Substitutions in a nanobody against a Tox-REase-5 domain-containing protein

The target is a Tox-REase-5 domain-containing protein from Methylocystis heyeri, possibly a single domain of it: MIEAKGPGYAWRLKAGKKFEEEMRDEVMKQANRHVGAAPSRDTEWFFAEPEAAEAVRQWFEADERFKRIKIFVVPPELW

The starting nanobody, numbered sequentially along its chain, is: QVQLVESGGGSAQPGGSLRLSCAVSGSTFDYVALGWFRQAPGKQRELVARIFRSPGYTNYADSVKGRFTISRDNGWNTVYLQSNSLKPEDSAVYYCNVLRTEKNGIVLRPYWGQGTQVTVSS

Co-folded model of the target and the binder:
């Protein structure tokens, strides 16, 4: 399963706690759908923004369900 | 060391087709995606198509959807771009690209070929 988070996503991390919590909730729902739909398949998430990738990586590491999701950053100029 | 060699460029009439190929040398274990970019004179380089190593995901520029198809061989040593229904706007230098993971990091590193010219007459 592949997920792609393009430019203009990471602003939520800087806009205040409410926006960060909403982003986290959306991300965790998507991750849960990916794992449930494809429990034996590789799951990879691609970000244009390093800040978003790092936040999501930390959230996934804290959750046993999502530890196997691989996270990559595509350099923004190549998105 | 990763080396990429494009071929299959040249001239075409409007409505014609070209098949671009890119031979990728070196170890394939660390690459994540293969792709084609293009750059016309006076314009910024743009993504044309990308295929991810993980199952079946492809990404196309809106301007080429339905006309261009990216594919690869089973060993991931060659990536192809089948370019149908060519238009003068498709004229550009086309570059092969690989994105590879780096040890201890999540930021993918790009590697580029030298480019192959595609010219569609007006």
């Amino acid at each position: 399963m592949i997920e792609a988070k393009g430019p203009g996503y990471a602003w939520r991390l800087k806009a205040g706690k409410k926006f960060e919590e909403e982003m986290r909730d959306e991300v965790m729902k998507q991750a849960n759908r990916h794992v449930g739909a494809a429990p034996s398949r590789d799951t990879e998430w691609f970000f244009a923004e390093p800040e978003a990738a790092e936040a999501v990586r930390q959230w996934f590491e804290a959750d046993e369900r999502f530890k196997r999701i691989k996270i990559f950053v595509v350099p923004p100029e190549l998105w | 060391q990763v080396q990429l060699v494009e071929s299959g460029g040249g001239s075409a009439q409007p409505g014609g087709s070209l098949r671009l190929s890119c031979a990728v040398s070196g170890s394939t274990f660390d690459y994540v995606a293969l792709g084609w970019f293009r750059q016309a004179p006076g314009k910024q380089r743009e993504l044309v198509a990308r295929i991810f190593r993980s199952p079946g995901y492809t990404n196309y520029a809106d301007s080429v959807k339905g006309r261009f198809t990216i594919s690869r061989d089973n060993g991931w040593n060659t990536v192809y771009l089948q370019s149908n229904s060519l238009k003068p706007e498709d004229s550009a230098v086309y570059y092969c690209n690989v994105l590879r993971t780096e040890k201890n990091g999540i930021v993918l590193r790009p590697y580029w070929g030298q480019g192959t010219q595609v010219t569609v007459s007006s």

All structures and effects described here come from computation, and none has been measured by experiment.

The first variant combines Y57L in CDR2 with I106H and L108M in CDR3. Binder Y57 rests on target I2, I106 on target I71 and V73, and L108 on target F46 and F72, and both CDR3 residues form backbone hydrogen bonds with V73. The substitutions leave a far weaker predicted binder, with no reliable placement on the target. Three hydrophobic contacts change at once, so none can be singled out. The starting design remains the template.

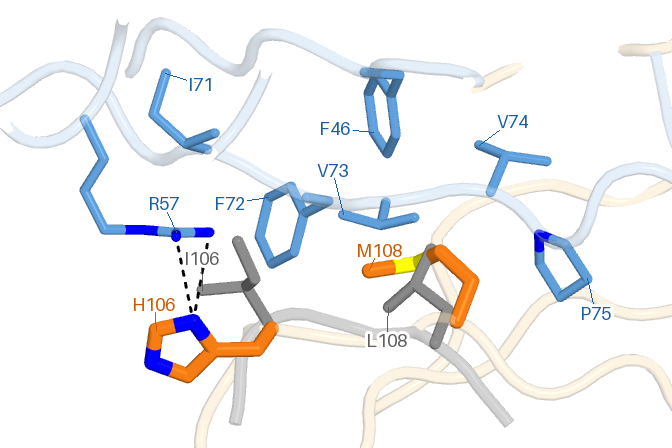
L108M and I106H near target F46, I71, F72 and V73, with old side chains gray, new ones orange and target residues blue. The close-ups each come from a single predicted structure, whose polar contacts are dashed; the text follows the consensus of the predictions, so the two can differ.

S54W replaces a CDR2 serine that only grazes target I2, D42 and E44. Predicted affinity drops sharply, and the complex is no longer modelled with confidence. The serine may occupy a space too tight for an indole ring.

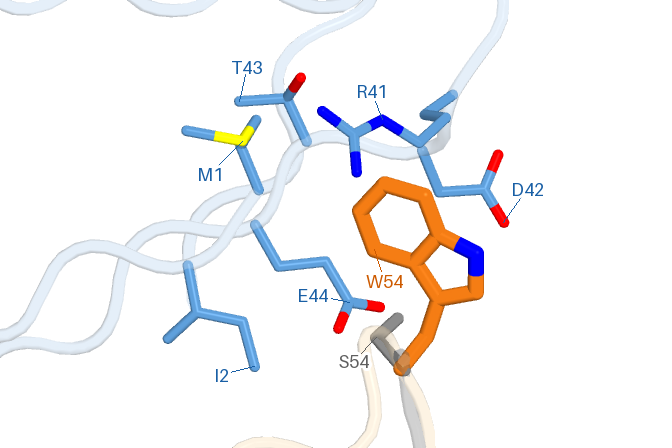
S54W laid onto the template's pose, near target I2, D42 and E44.

V32K changes a CDR1 valine that lies against target F46. Against the template, it likely wins on predicted binding. The lysine keeps F46, reaches target F72 and forms a salt bridge with target E44, while binder Y57 picks up target A4. Lysine probably suits this spot because its hydrocarbon stem can lie along the aromatic rings while its charged tip meets the acid. This variant becomes the template.

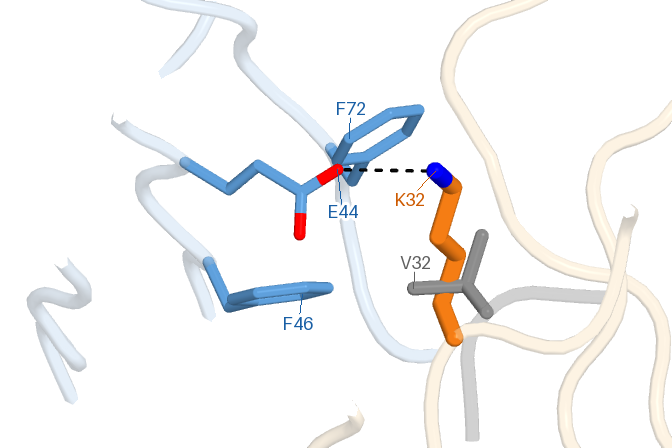
V32K with target E44, F46 and F72.

T101P alters a CDR3 threonine in contact with target F72. It leaves the nanobody a much weaker binder in the prediction, without a dependable pose. Proline removes a backbone NH and restricts the chain, which may distort the loop at this point.

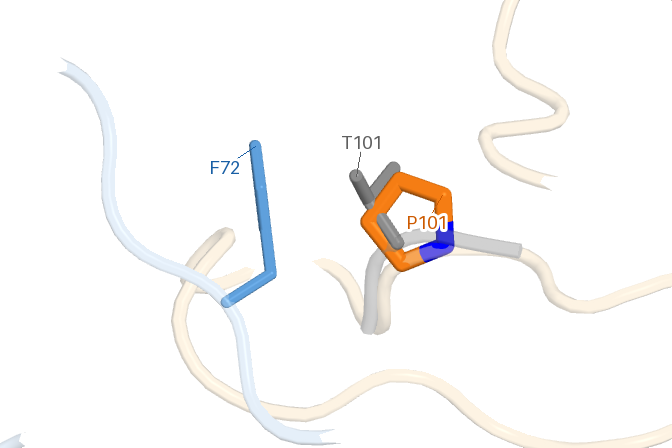
T101P laid onto the template's pose, beside target F72.

Y57H comes together with L108T. The tyrosine now touches target I2 and A4, and the leucine covers target F46 and F72. Computed affinity is far down, and the binding mode becomes uncertain. Both replacements are smaller and more polar, so either could leave hydrophobic surface poorly covered.

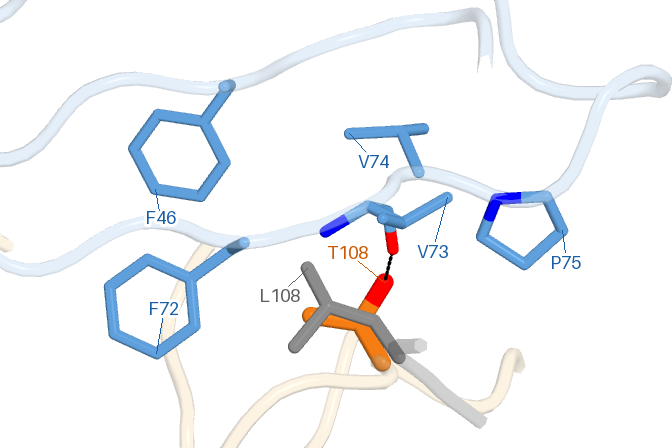
L108T near target F46, F72 and V73.

F52I and Y57R replace two CDR2 aromatics, F52 lying on target I2 and F46, and Y57 on target I2 and A4. Against the template, the pair likely loses by a wide margin in modelled binding. No trustworthy complex emerges. Removing both rings around target I2 is a plausible cause, though their shares cannot be separated.

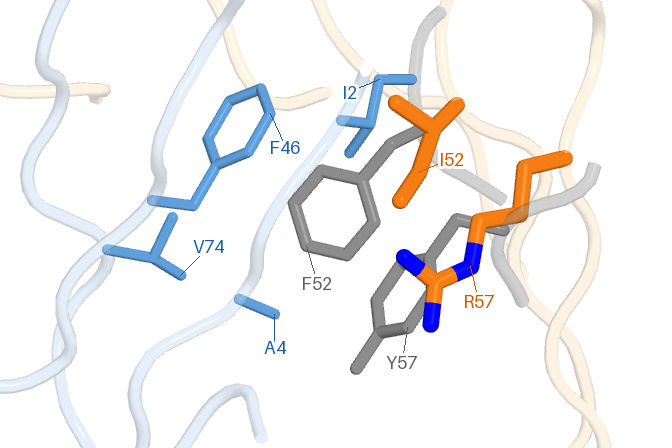
F52I and Y57R near target I2, A4 and F46.

A33I is paired with I106P. The CDR1 alanine has no steady target contact, while I106 touches target V73 and hydrogen-bonds to its backbone. The pair leaves a stronger predicted binder. I33 reaches target F46, and P106 keeps both interactions with V73. Binder R50 also gains contact with target W79, and V107 with target P75. The isoleucine may fill space beside F46, and the proline may stiffen the loop while its carbonyl still accepts a hydrogen bond, but neither is tested alone. Both enter the template.

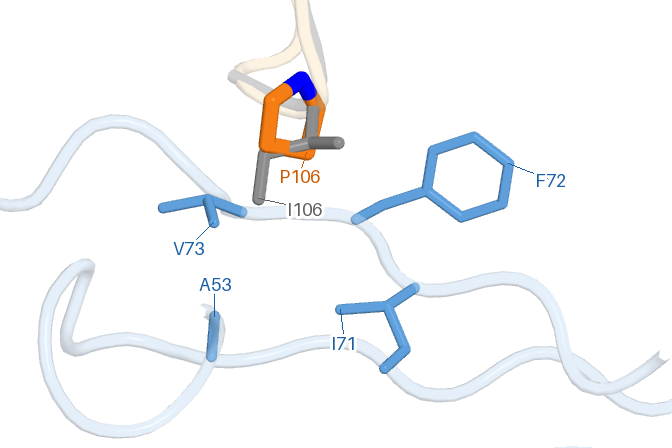
I106P near target I71, F72 and V73.

The next variant carries P55T, T101D and V107I. Binder P55 in CDR2 makes no lasting contact, T101 touches target F72, and V107 touches target V73 and P75. Predicted affinity goes up. T55 settles against target M1 and I2, D101 keeps F72, and I107 holds V73 but not P75. Binder S54 gains a hydrogen bond to target E44, while R50 stops packing against target W79. The new contacts are in CDR2, suggesting that the loop fits better without its proline, although the credit belongs to the set. All three are carried into the template.

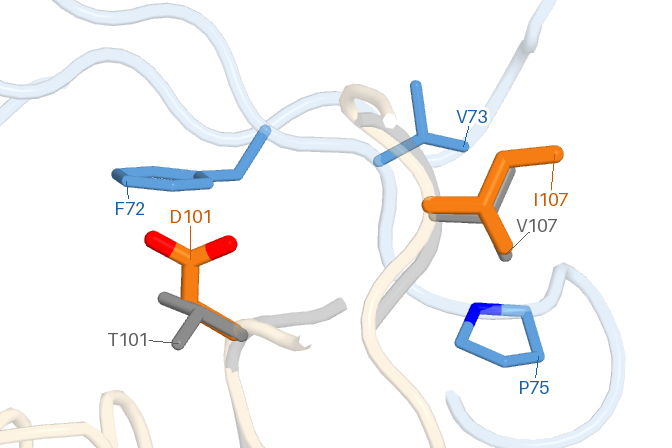
V107I and T101D with target F72, V73 and P75.

S54R and L108I change the serine now bonded to target E44 and the leucine over target F46 and F72. Against the template, this variant likely loses heavily on predicted binding, and its position on the target is unresolved. Arginine could in principle pair with E44 but may be too large, and isoleucine branches closer to the backbone than leucine. Either could spoil the fit.

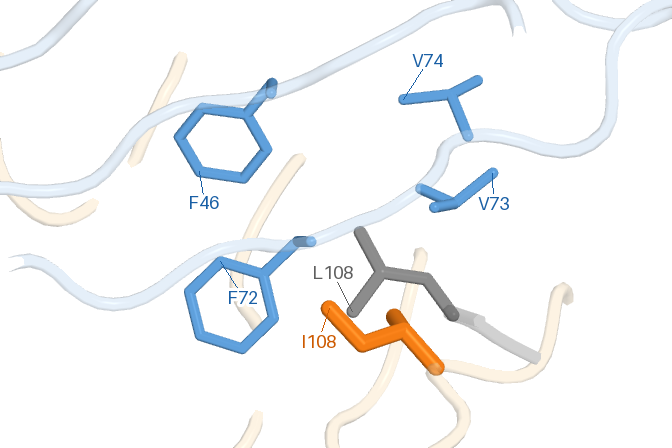
L108I laid onto the template's pose, near target F46, F72 and V73.

Y57I, P106L and L108Y alter the residues that meet target I2, target V73 and the target F46 and F72 rings, respectively. They leave a far weaker binder by prediction, with no convincing docked arrangement. All three sites stay largely hydrophobic, which suggests that shape matters as well as greasiness.

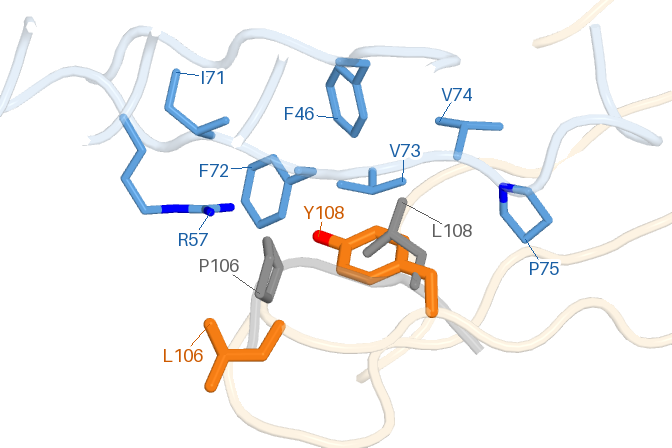
L108Y and P106L near target F46, F72 and V73.

R50L replaces the CDR2 arginine that hydrogen-bonds to the backbone of target L78 and W79. Modelled affinity falls steeply. The leucine makes no steady contact, and the surroundings rearrange: binder P110 moves from target L78 to P75, L99 picks up target L78, and T55 loses target M1. The arginine probably anchors the end of the target chain, a job that a side chain without hydrogen-bond donors cannot do.

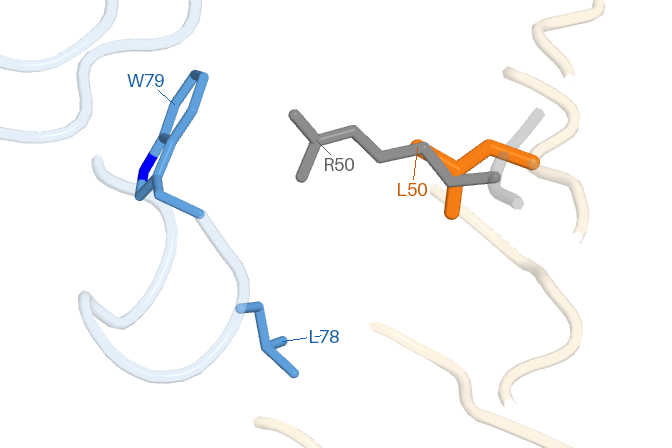
R50L with target L78 and W79.

K32Y, R50L and F52Y are made together. K32 supplies the salt bridge to target E44, R50 bonds to the target's last two residues, and F52 lies on target I2 and F46. Against the template, the trio likely loses badly on computed binding, and no pose can be trusted. R50L is already costly alone, and giving up the salt bridge may compound it. Little can be concluded about F52Y.

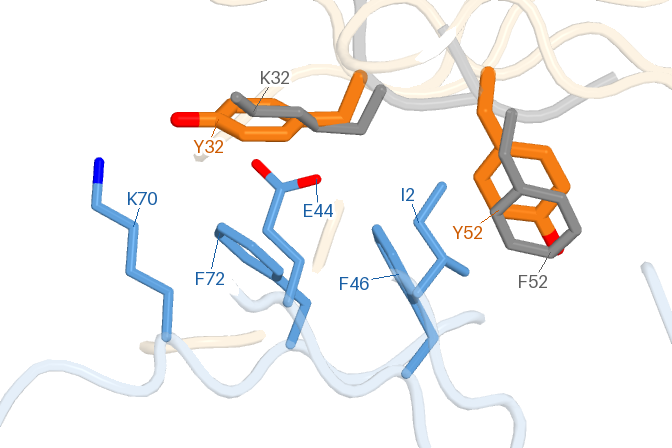
F52Y and K32Y near target I2, E44, F46 and F72.

R50Y changes the same arginine, alongside N97P at the base of CDR3, where the asparagine has no regular target contact. The two leave a much weaker predicted binder whose placement is in doubt. Tyrosine is unlikely to reproduce the arginine's bonds to target L78 and W79, and proline may disturb the strand leading into CDR3.

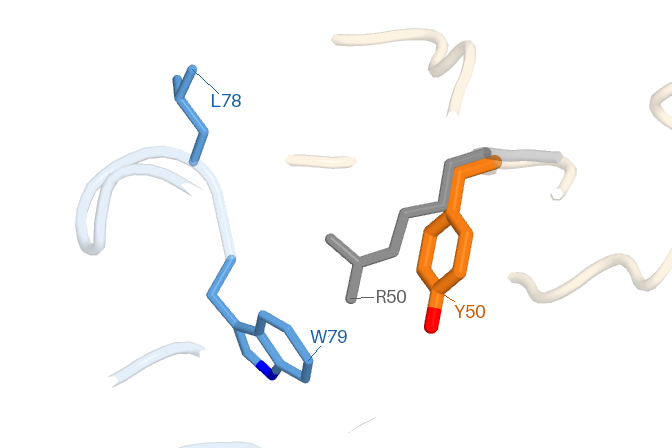
R50Y laid onto the template's pose, near target L78 and W79.

S54H and L108W replace the serine at target E44 and the leucine at target F46 and F72. Expected affinity is sharply down, with no well-defined complex. Both introduce rings, and crowding at either site could be responsible. It would also fit the earlier results with larger residues at binder position 54.

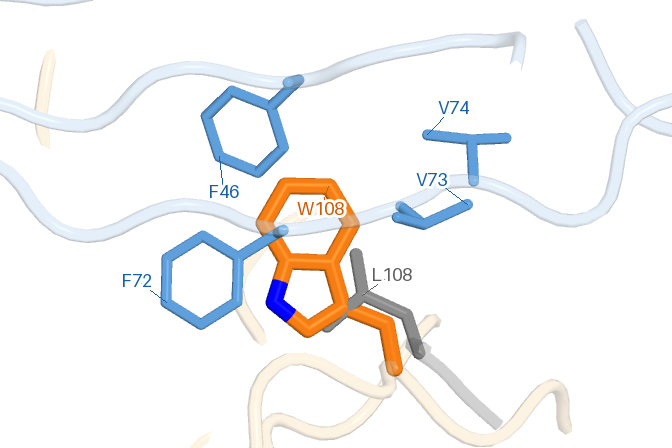
L108W laid onto the template's pose, near target F46, F72 and V74.

L99G removes the CDR3 side chain that sits against target V74. Against the template, it likely loses a great deal of predicted binding, and the nanobody finds no reliable position. Glycine probably both opens a hydrophobic gap and loosens the loop.

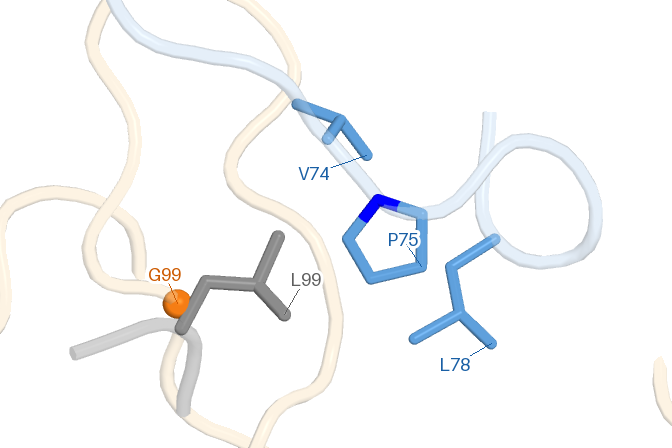
L99G laid onto the template's pose, near target V74, P75 and L78.

L108Y is now made alone, at the leucine that covers target F46 and F72 and pairs its backbone with target V73. It leaves a far weaker modelled binder, lacking a credible pose. This isolates position 108 as sensitive in its own right. A rigid ring with a hydroxyl probably cannot fit where leucine does.

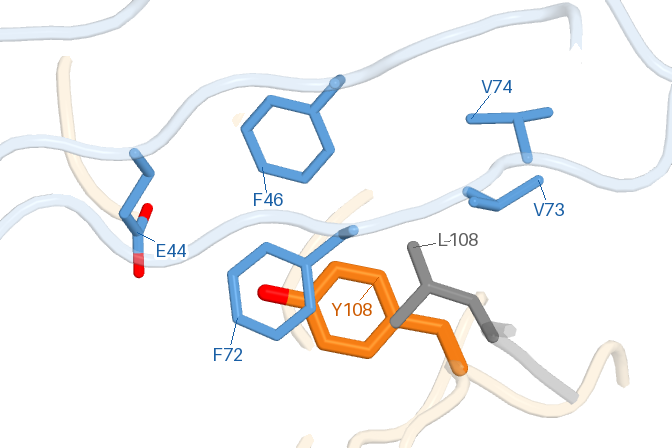
L108Y laid onto the template's pose, near target F46, F72 and V73.

T55N changes the threonine lying against target M1 and I2. Predicted affinity is about flat. The asparagine keeps I2 but not M1, and binder Y57 loses its contact with target I2. Those contacts appear dispensable in this setting, perhaps because they lie at the rim of the interface. The template keeps T55.

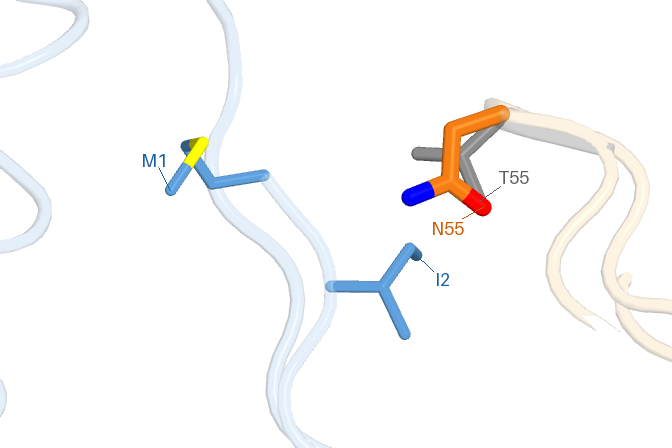
T55N with target M1 and I2.

D101S and P106M replace the aspartate touching target F72 and the proline that contacts and hydrogen-bonds to target V73. Against the template, they likely lose by a large margin on predicted binding. The pose shifts: S101 only brushes F72, and M106 skims target R57, I71, F72 and V73 without the backbone bond. Binder I107 loses target V73, and R50 its bond to target W79. CDR3 appears to slip along the target, though either substitution could start that movement.

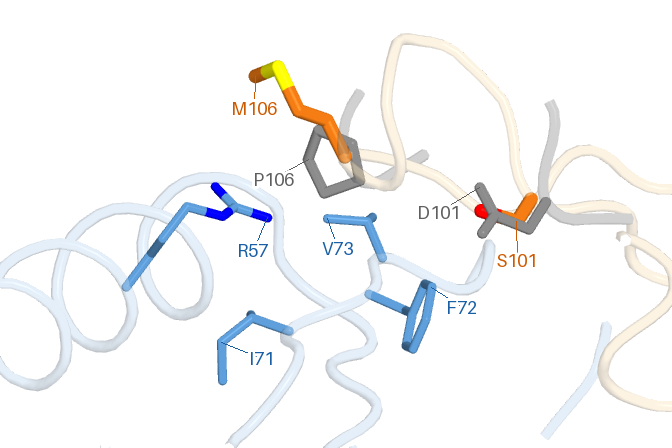
P106M and D101S near target R57, I71, F72 and V73.

P106F and L108M change both residues that form backbone bonds with target V73, the leucine also covering target F46 and F72. They leave a weaker predicted binder. F106 hardly reaches V73 and loses its hydrogen bond, whereas M108 keeps the leucine's interactions and adds target V74. Binder L99 and I107 gain target P75. The contacts point toward position 106 as the source of the loss, but methionine at 108 is never tested alone. The template is unchanged.

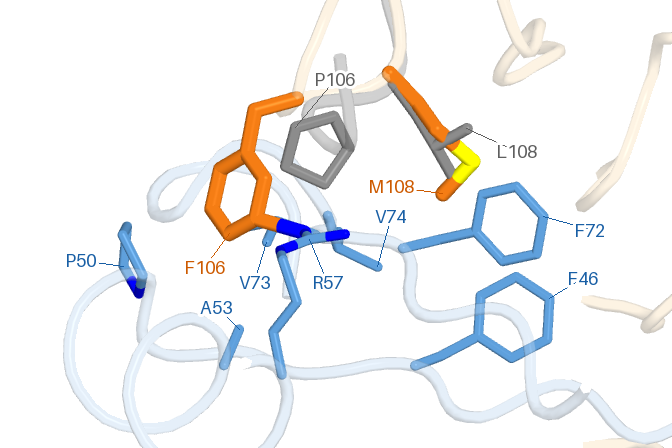
L108M and P106F near target F46, F72, V73 and V74.

The best design carries V32K, A33I, P55T, T101D, I106P and V107I. It is predicted to bind far better than the starting nanobody, through a confidently modelled interface. Its sequence is: QVQLVESGGGSAQPGGSLRLSCAVSGSTFDYKILGWFRQAPGKQRELVARIFRSTGYTNYADSVKGRFTISRDNGWNTVYLQSNSLKPEDSAVYYCNVLRDEKNGPILRPYWGQGTQVTVSS

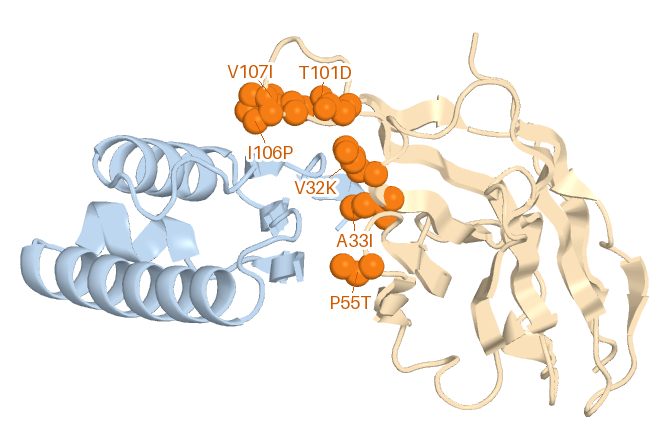
The whole final complex, with the target pale blue, the binder pale orange and the side chains that differ from the start as orange spheres.

The predictions favor a binder that covers the target's hydrophobic strands, particularly F46 and F72 through V74, and holds the polar groups on either side. Binder position 32 does best with lysine, which spans the aromatic rings and reaches target E44. Position 50 calls for arginine to bond with the backbone of target L78 and W79, and position 99 for a hydrophobic side chain such as leucine against target V74. Leucine is the best-supported choice at 108, with its backbone and that of P106 paired to target V73. A small serine at 54 appears to suit the approach to target E44.

I33, D101, P106 and I107 belong to favored combinations, although their individual contributions are unknown. Binder F52 and Y57 near target I2 change only in combinations that fare poorly, so keeping them is the cautious choice. Binder F37, P110 and W112 surround target L78 and remain untested, while position 55 accepts threonine or asparagine. The predictions argue against bulk at 54, aromatic rings at 108, proline at 101, glycine at 99, removal of the arginine at 50, and changes that loosen the backbone pairing with target V73.